Student: The target is the lysozyme inhibitor LprI-like N-terminal domain-containing protein from Maritimibacter.

Target sequence: MMRFLIASFCLLATPAVAQDLTYDFAHSRDCIAATDDWFEKLQCIGTSANRCMEDTEGGYSTVGTGACIWAEYEDWDAELNALYGPLRERLANDDKVNEMPVSTSDALRDAQRAWIPWRDAACAFERSKWGGGTGGGPAEAGCLMQMTAERALSLRNELEFH

Starting minibinder: MARPSRAAGKEAVRIVREYLDGGGDEDAAERALEYLIEVFRQEFVLARAIEKMDDPEELLAFIEPFYE

Folding the sequences together gives this model.
Amino acid sequence: MMRFLIASFCLLATPAVAQDLTYDFAHSRDCIAATDDWFEKLQCIGTSANRCMEDTEGGYSTVGTGACIWAEYEDWDAELNALYGPLRERLANDDKVNEMPVSTSDALRDAQRAWIPWRDAACAFERSKWGGGTGGGPAEAGCLMQMTAERALSLRNELEFH
Amino acid sequence: MARPSRAAGKEAVRIVREYLDGGGDEDAAERALEYLIEVFRQEFVLARAIEKMDDPEELLAFIEPFYE
Repeated sequence: MMRFLIASFCLLATPAVAQDLTYDFAHSRDCIAATDDWFEKLQCIGTSANRCMEDTEGGYSTVGTGACIWAEYEDWDAELNALYGPLRERLANDDKVNEMPVSTSDALRDAQRAWIPWRDAACAFERSKWGGGTGGGPAEAGCLMQMTAERALSLRNELEFH
Repeated sequence: MARPSRAAGKEAVRIVREYLDGGGDEDAAERALEYLIEVFRQEFVLARAIEKMDDPEELLAFIEPFYE
């Protein structure tokens, strides 16, 4: 009476290694808070991403570099979104109080609607220059981070002066 | 102005790697490395990363995977 023992090779699919990033947006935020000069603030963009590359095991690989830059991009995107709503409300209230003949709040809405697809296309163009090479991802992420951070800082200035 | 290009970048990496391994032409390696640095300097985050890399071997190890 022969028993067939089926050796089941269970190929455990290990998940693709998620980046356990050592990342902190405070590096960029603190850099910006330390100066009142607009151009010095712009130079702070990417500080958290660069610290992430230094502090993360494998941070200087193409995957690690891309992940660190993307993390700061996501924080700047969140900042931009957090600033937009309150600025729209302030501009709408100011438009009423000042009897503006053209809504400044609606002009901001229209500017953001045009700007978002333009940003995405501009950064896809930067990626395209890499011809499908693995550097295209970090290049696109860097473009998105830079443009989104500059836009967020611009809207913050508008909010602070209203 | 140096433009990113996968083919040009791969060739530049090959030339620099060959020289660092003890072969090749020093002048060709210098031009190839200048090209790679110029491409990476166009992005502030990458420019700051390579600025901290004093050793050509370290610099190439960072740059080379971008062209895989």

Tutor: All the structures and binding effects we discuss are computed predictions rather than measurements.

Student: Binder Arg6 touches target Gly133, Val45 meets target Asn50, Ile69 and Met145, and Glu68 pairs backbones with target Thr134. How would you describe the impact of R6Y, V45I and E68R?

Tutor: Negative, by prediction. The variant has no reliable placement on the target, and no single substitution can be blamed.

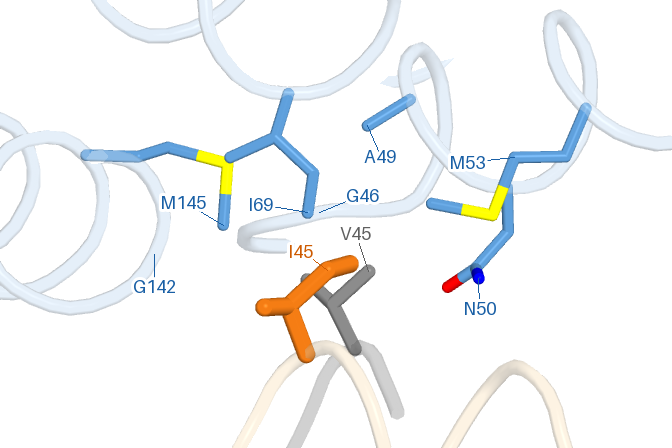
V45I, with the old side chain gray, the new one orange, and target residues including Asn50, Ile69 and Met145 blue. Here and below, any dashes link polar atoms that lie close in one sampled model; the discussion ignores those that don't recur across predictions.

Student: Would F44P, V45Q and P65K tighten or loosen the grip? Besides Val45, they replace Phe44, which grazes target Gln146, and Pro65, whose backbone hydrogen-bonds to target Thr134.

Tutor: Loosen it, the predictions say, leaving the pose uncertain. Proline may disturb helix 3, or polar glutamine may suit Val45's greasy surroundings poorly.

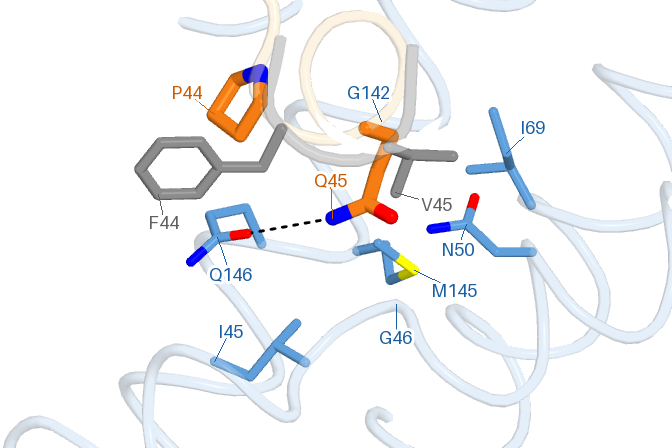
V45Q and F44P near target Ile69, Met145 and Gln146.

Student: Binder Ser5 brushes target Lys129, and Pro65 bonds to target Thr134. Is the S5N, P65D variant worse at binding than the running best?

Tutor: No, it is predicted to be better, and becomes the running best. Asn5 still only brushes Lys129. Asp65 keeps the Thr134 bond and hydrogen-bonds to target Thr62's backbone and side chain, while binder Phe66's backbone also bonds to Thr62. Aspartate is a good hydrogen-bond acceptor, so this network may explain the gain, though neither substitution is tested alone.

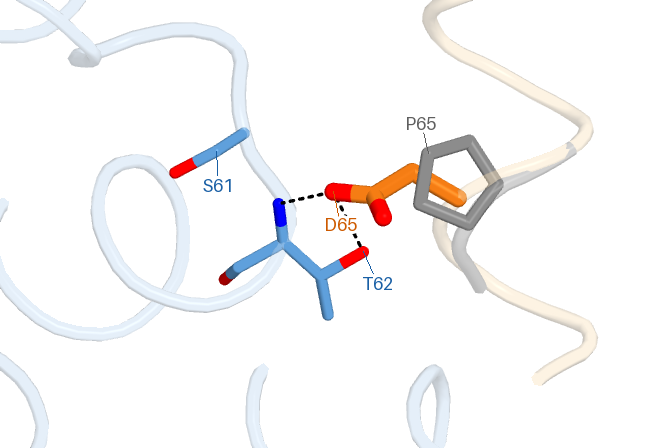
P65D beside target Ser61 and Thr62.

Student: Binder Leu46 skims target Thr65 and Ile69, while Phe66 nestles against target Thr62, Trp130, Gly135 and Pro138. What impact do L46T and F66H have?

Tutor: A strongly negative one is predicted, with no dependable pose. Both substitutions trade hydrophobic bulk for polarity, which probably suits this surface badly.

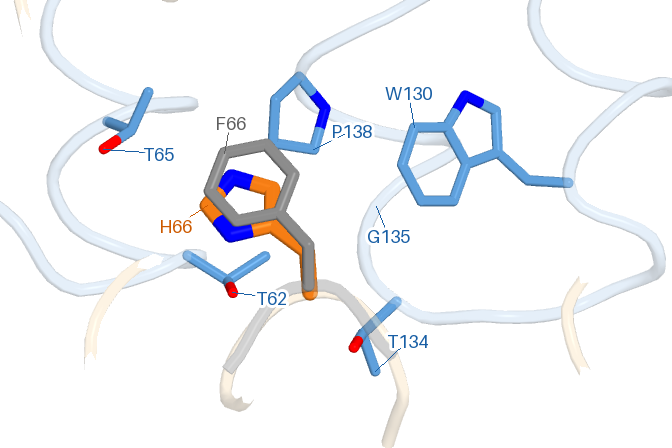
F66H among target Thr62, Trp130, Gly135 and Pro138.

Student: Would P4T, D65S and F66I tighten or loosen the grip? Binder Pro4 rests on target Lys129 and Trp130, and Asp65 and Phe66 both bond to target Thr62 and Thr134.

Tutor: Loosen it greatly, as modelled, and no clear pose emerges. Serine may not reproduce aspartate's bonds, and branched isoleucine may fit poorly where a flat ring sits.

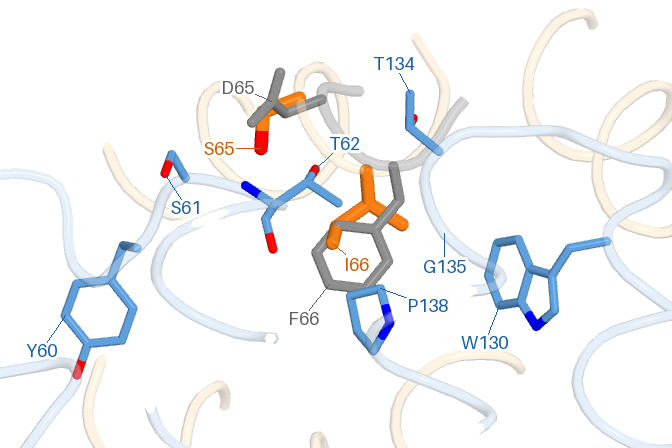
F66I and D65S, laid onto the earlier design's pose, near target Thr62, Trp130 and Thr134.

Student: Is the P4L, R48H variant worse than the running best? It replaces Pro4 again, plus Arg48, which hydrogen-bonds to target Asn50 and the backbone of target Gln43 and Ile45.

Tutor: Yes, its predicted binding is far worse, and its placement is unresolved. Histidine may be too short to span arginine's partners, and losing proline may slacken the binder's first loop.

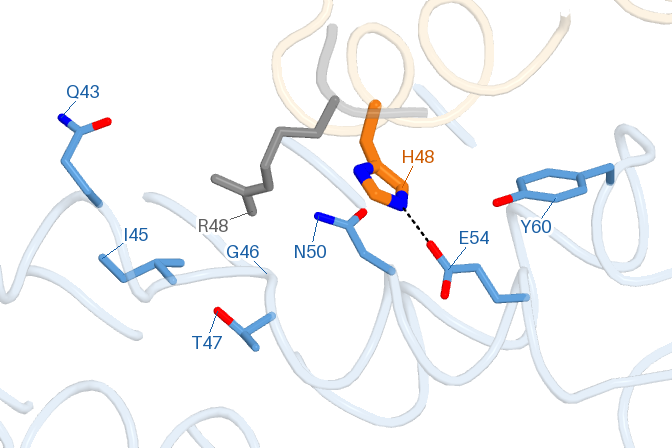
R48H near target Gln43, Ile45 and Asn50.

Student: How do N5H, L46F and A49K affect binding? The old contacts are all light: Asn5 with target Lys129, Leu46 with target Thr65 and Ile69, and Ala49 with target Asn50, Met53 and Tyr60.

Tutor: Very negatively, by prediction. There is no trustworthy pose to inspect, but larger side chains on helix 3 may crowd the target.

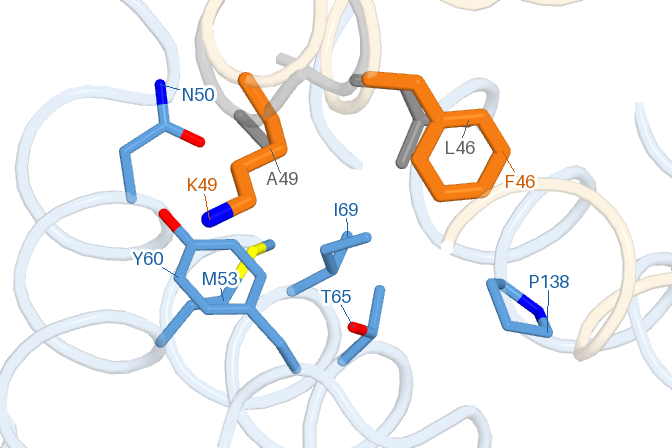
L46F and A49K near target Met53, Tyr60 and Ile69.

Student: Binder Glu43 grazes target Pro138, Ala139, Gly142 and Cys143. Would E43N tighten or loosen the grip?

Tutor: It is expected to tighten it, and joins the running best. Asn43 lightly touches target Ile69, Pro138 and Gly142. Binder Val45 gains packing against target Ala49 and Asn50, and binder Arg48 against Asn50, though binder Phe44 loses its packing on target Gln43. A shorter, neutral side chain perhaps lets helix 3 settle against this uncharged patch.

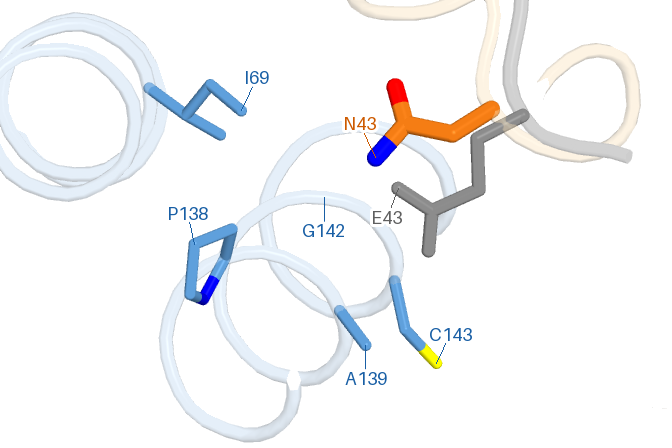
E43N near target Ile69, Pro138 and Gly142.

Student: Binder Ala47 has no lasting contact with the target. Is the A47M variant worse than the running best?

Tutor: Yes, far worse in the predictions. Met47 makes no lasting contact either. Binder Leu46 gains packing on target Ile69, but binder Arg6 loses contacts with target Gly131 and Gly133, and Val45 with target Ala49. The added bulk may shift the binder's helices, though the contacts hardly explain so large a drop.

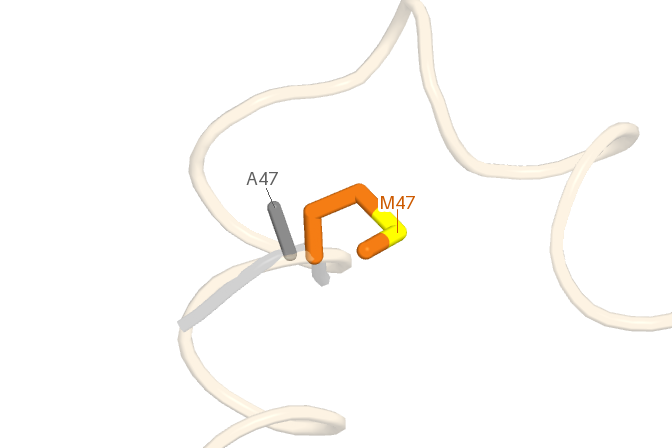
A47M, with no target residue close enough to draw.

Student: Binder Phe40 leans on target Trp130, and Phe44 skims target Leu42, Asn50 and Gln146. How would you describe the impact of F40Y and F44D?

Tutor: Strongly negative, as computed, with no settled pose. Burying a new hydroxyl or charge could be costly.

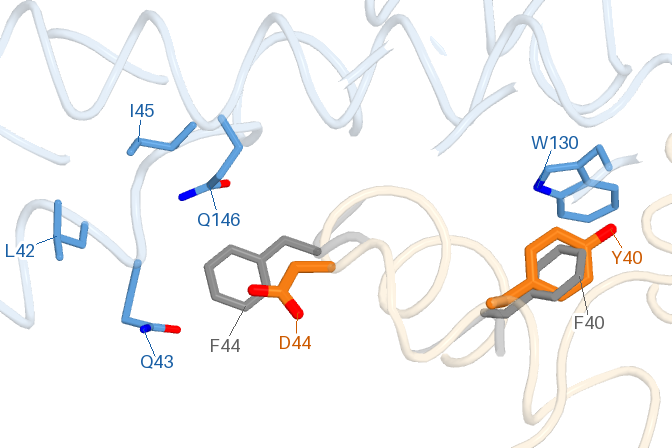
F44D and F40Y near target Leu42, Trp130 and Gln146.

Student: Would R6S, R48Q and D65N tighten or loosen the grip? Arg6 touches target Gly131 and Gly133, Arg48 bonds to target Gln43, Ile45 and Asn50, and Asp65 to target Thr62 and Thr134.

Tutor: The predicted grip is much looser. Ser6 loses steady contact, and Asn65 trades the Thr62 bonds for one to target Tyr60's backbone. Gln48 keeps arginine's hydrogen-bond partners, but both it and binder Val45 lose packing. These losses seem to outweigh gains elsewhere, such as binder Asn43's bond to target Ala139.

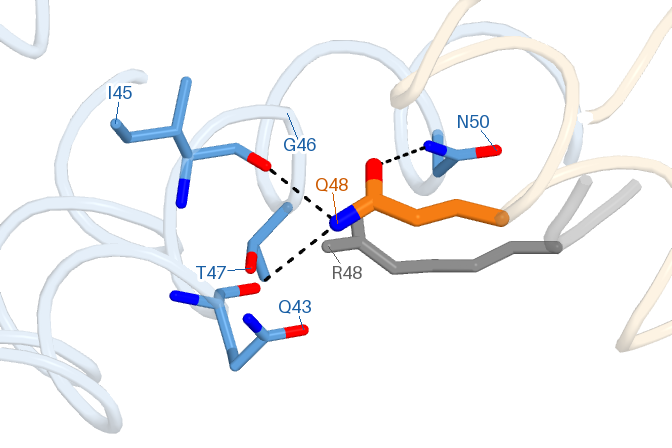
R48Q near target Gln43, Ile45 and Asn50.

Student: Binder Asn5 brushes target Lys129, Ile37 has no regular target partner, and Glu68 bonds to and rests on target Thr134. Is the N5S, I37L, E68Q variant worse than the running best?

Tutor: No, it is predicted to bind better, and all three substitutions carry forward. Their own contacts are unchanged, while binder Arg3 gains packing on target Lys129 and Phe66 loses it on target Trp130. The contacts offer no clear explanation.

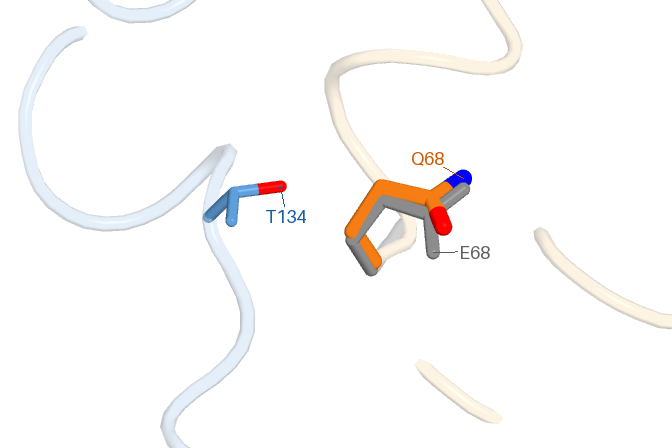
E68Q beside target Thr134.

Student: Binder Phe62 lies against target Met53 and Tyr60. What is the impact of F62K?

Tutor: Severely negative in the predictions, with no credible pose. Charged, flexible lysine is probably a poor replacement for a ring covering that hydrophobic patch.

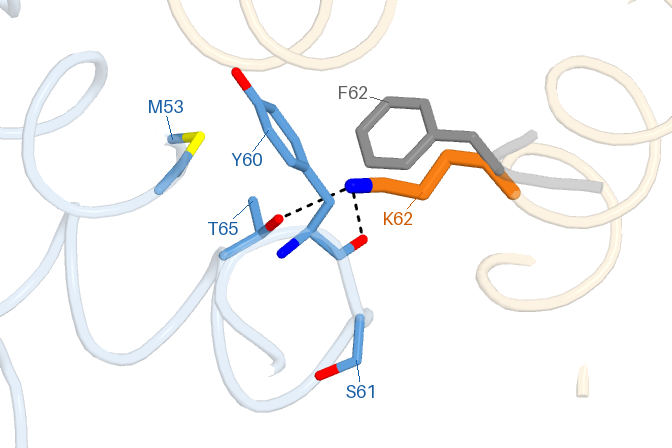
F62K near target Met53 and Tyr60.

Student: Would R6N, V45T and F62I tighten or loosen the grip? Besides Phe62, they replace Arg6, on target Gly133, and Val45, against target Gly46, Ala49, Asn50 and Ile69.

Tutor: Loosen it sharply, as modelled. Asn6 touches target Gly131 and Gly133, Thr45 sits against target Ile69 and Met145, and Ile62 scarcely reaches target Tyr60. Binder Arg48 also loses its bonds to target Gln43 and Asn50. Losing the ring and reseating helix 3 may both contribute.

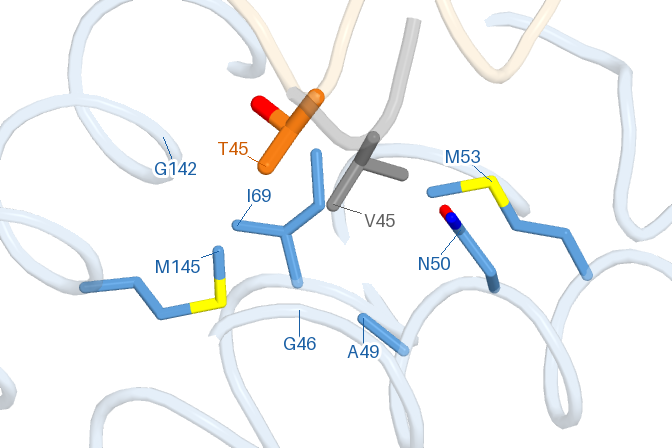
V45T among target Asn50, Ile69 and Met145.

Student: With binder Arg6 still on target Gly133, is R6Y alone worse than the running best?

Tutor: Yes, it is computed to be worse. Tyr6 pairs backbones with target Lys129 and lies against target Trp130 and Gly133. Packing shifts elsewhere, with some gains, but binder Arg3, Ala49 and Phe66 lose theirs on target Lys129, Tyr60 and Thr65 respectively. The ring may win local contacts at the wider interface's expense.

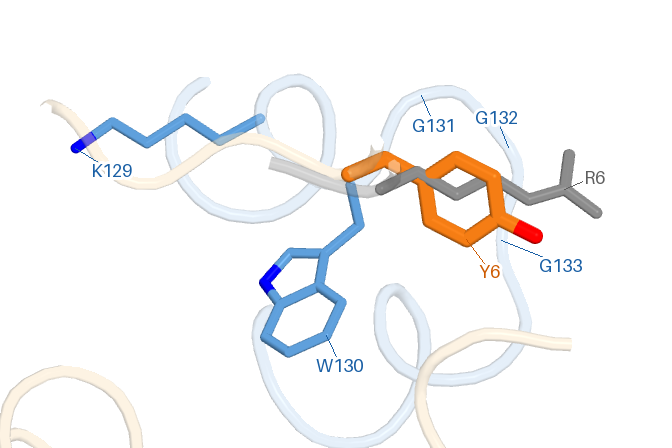
R6Y near target Lys129, Trp130 and Gly133.

Student: Binder Arg3 rests against target Lys129. How would you describe the impact of R3Y?

Tutor: Negligible, by prediction, so Arg3 stays. Tyr3 also rests on Lys129, suggesting that either side chain can supply this contact.

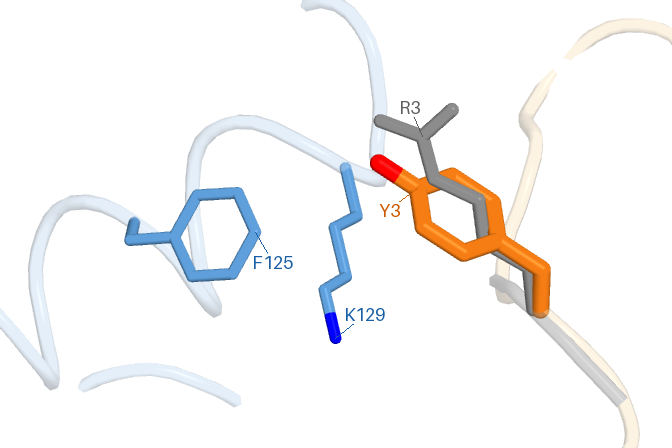
R3Y near target Phe125 and Lys129.

Student: Which design is best overall?

Tutor: The one carrying I37L, E43N, P65D and E68Q, with position 5 back to serine. It is predicted to bind far better than the start, with a confidently modelled interface.

Final sequence: MARPSRAAGKEAVRIVREYLDGGGDEDAAERALEYLLEVFRQNFVLARAIEKMDDPEELLAFIEDFYQ

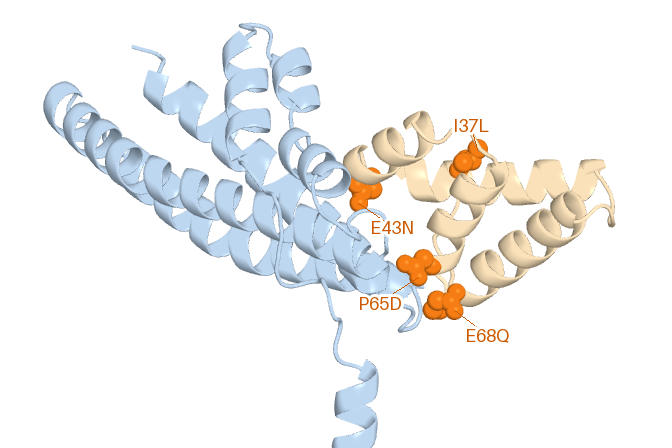
The final complex, with the target pale blue, the binder pale orange, and side chains that differ from the start as orange spheres.

Student: What does this target want from a binder?

Tutor: The predictions favor hydrophobic packing flanked by hydrogen bonds. Binder Phe62 covers target Met53 and Tyr60, Phe66 sits against target Gly135 and Pro138, and compact Val45 fits by target Ile69. Binder Pro4, Val39 and Tyr67 surround target Trp130. Among polar binder residues, they favor Asp65 bonding to target Thr62, long Arg48 reaching target Gln43, Ile45 and Asn50, and neutral asparagine over glutamate at 43. Binder position 3 accepts arginine or tyrosine.

Single substitutions argue against lysine at binder position 62, methionine at 47 and tyrosine at 6. Replacing binder Val45, Arg48, Asp65 or Phe66 also looks unfavorable in the predictions, though that evidence comes only from combined substitutions.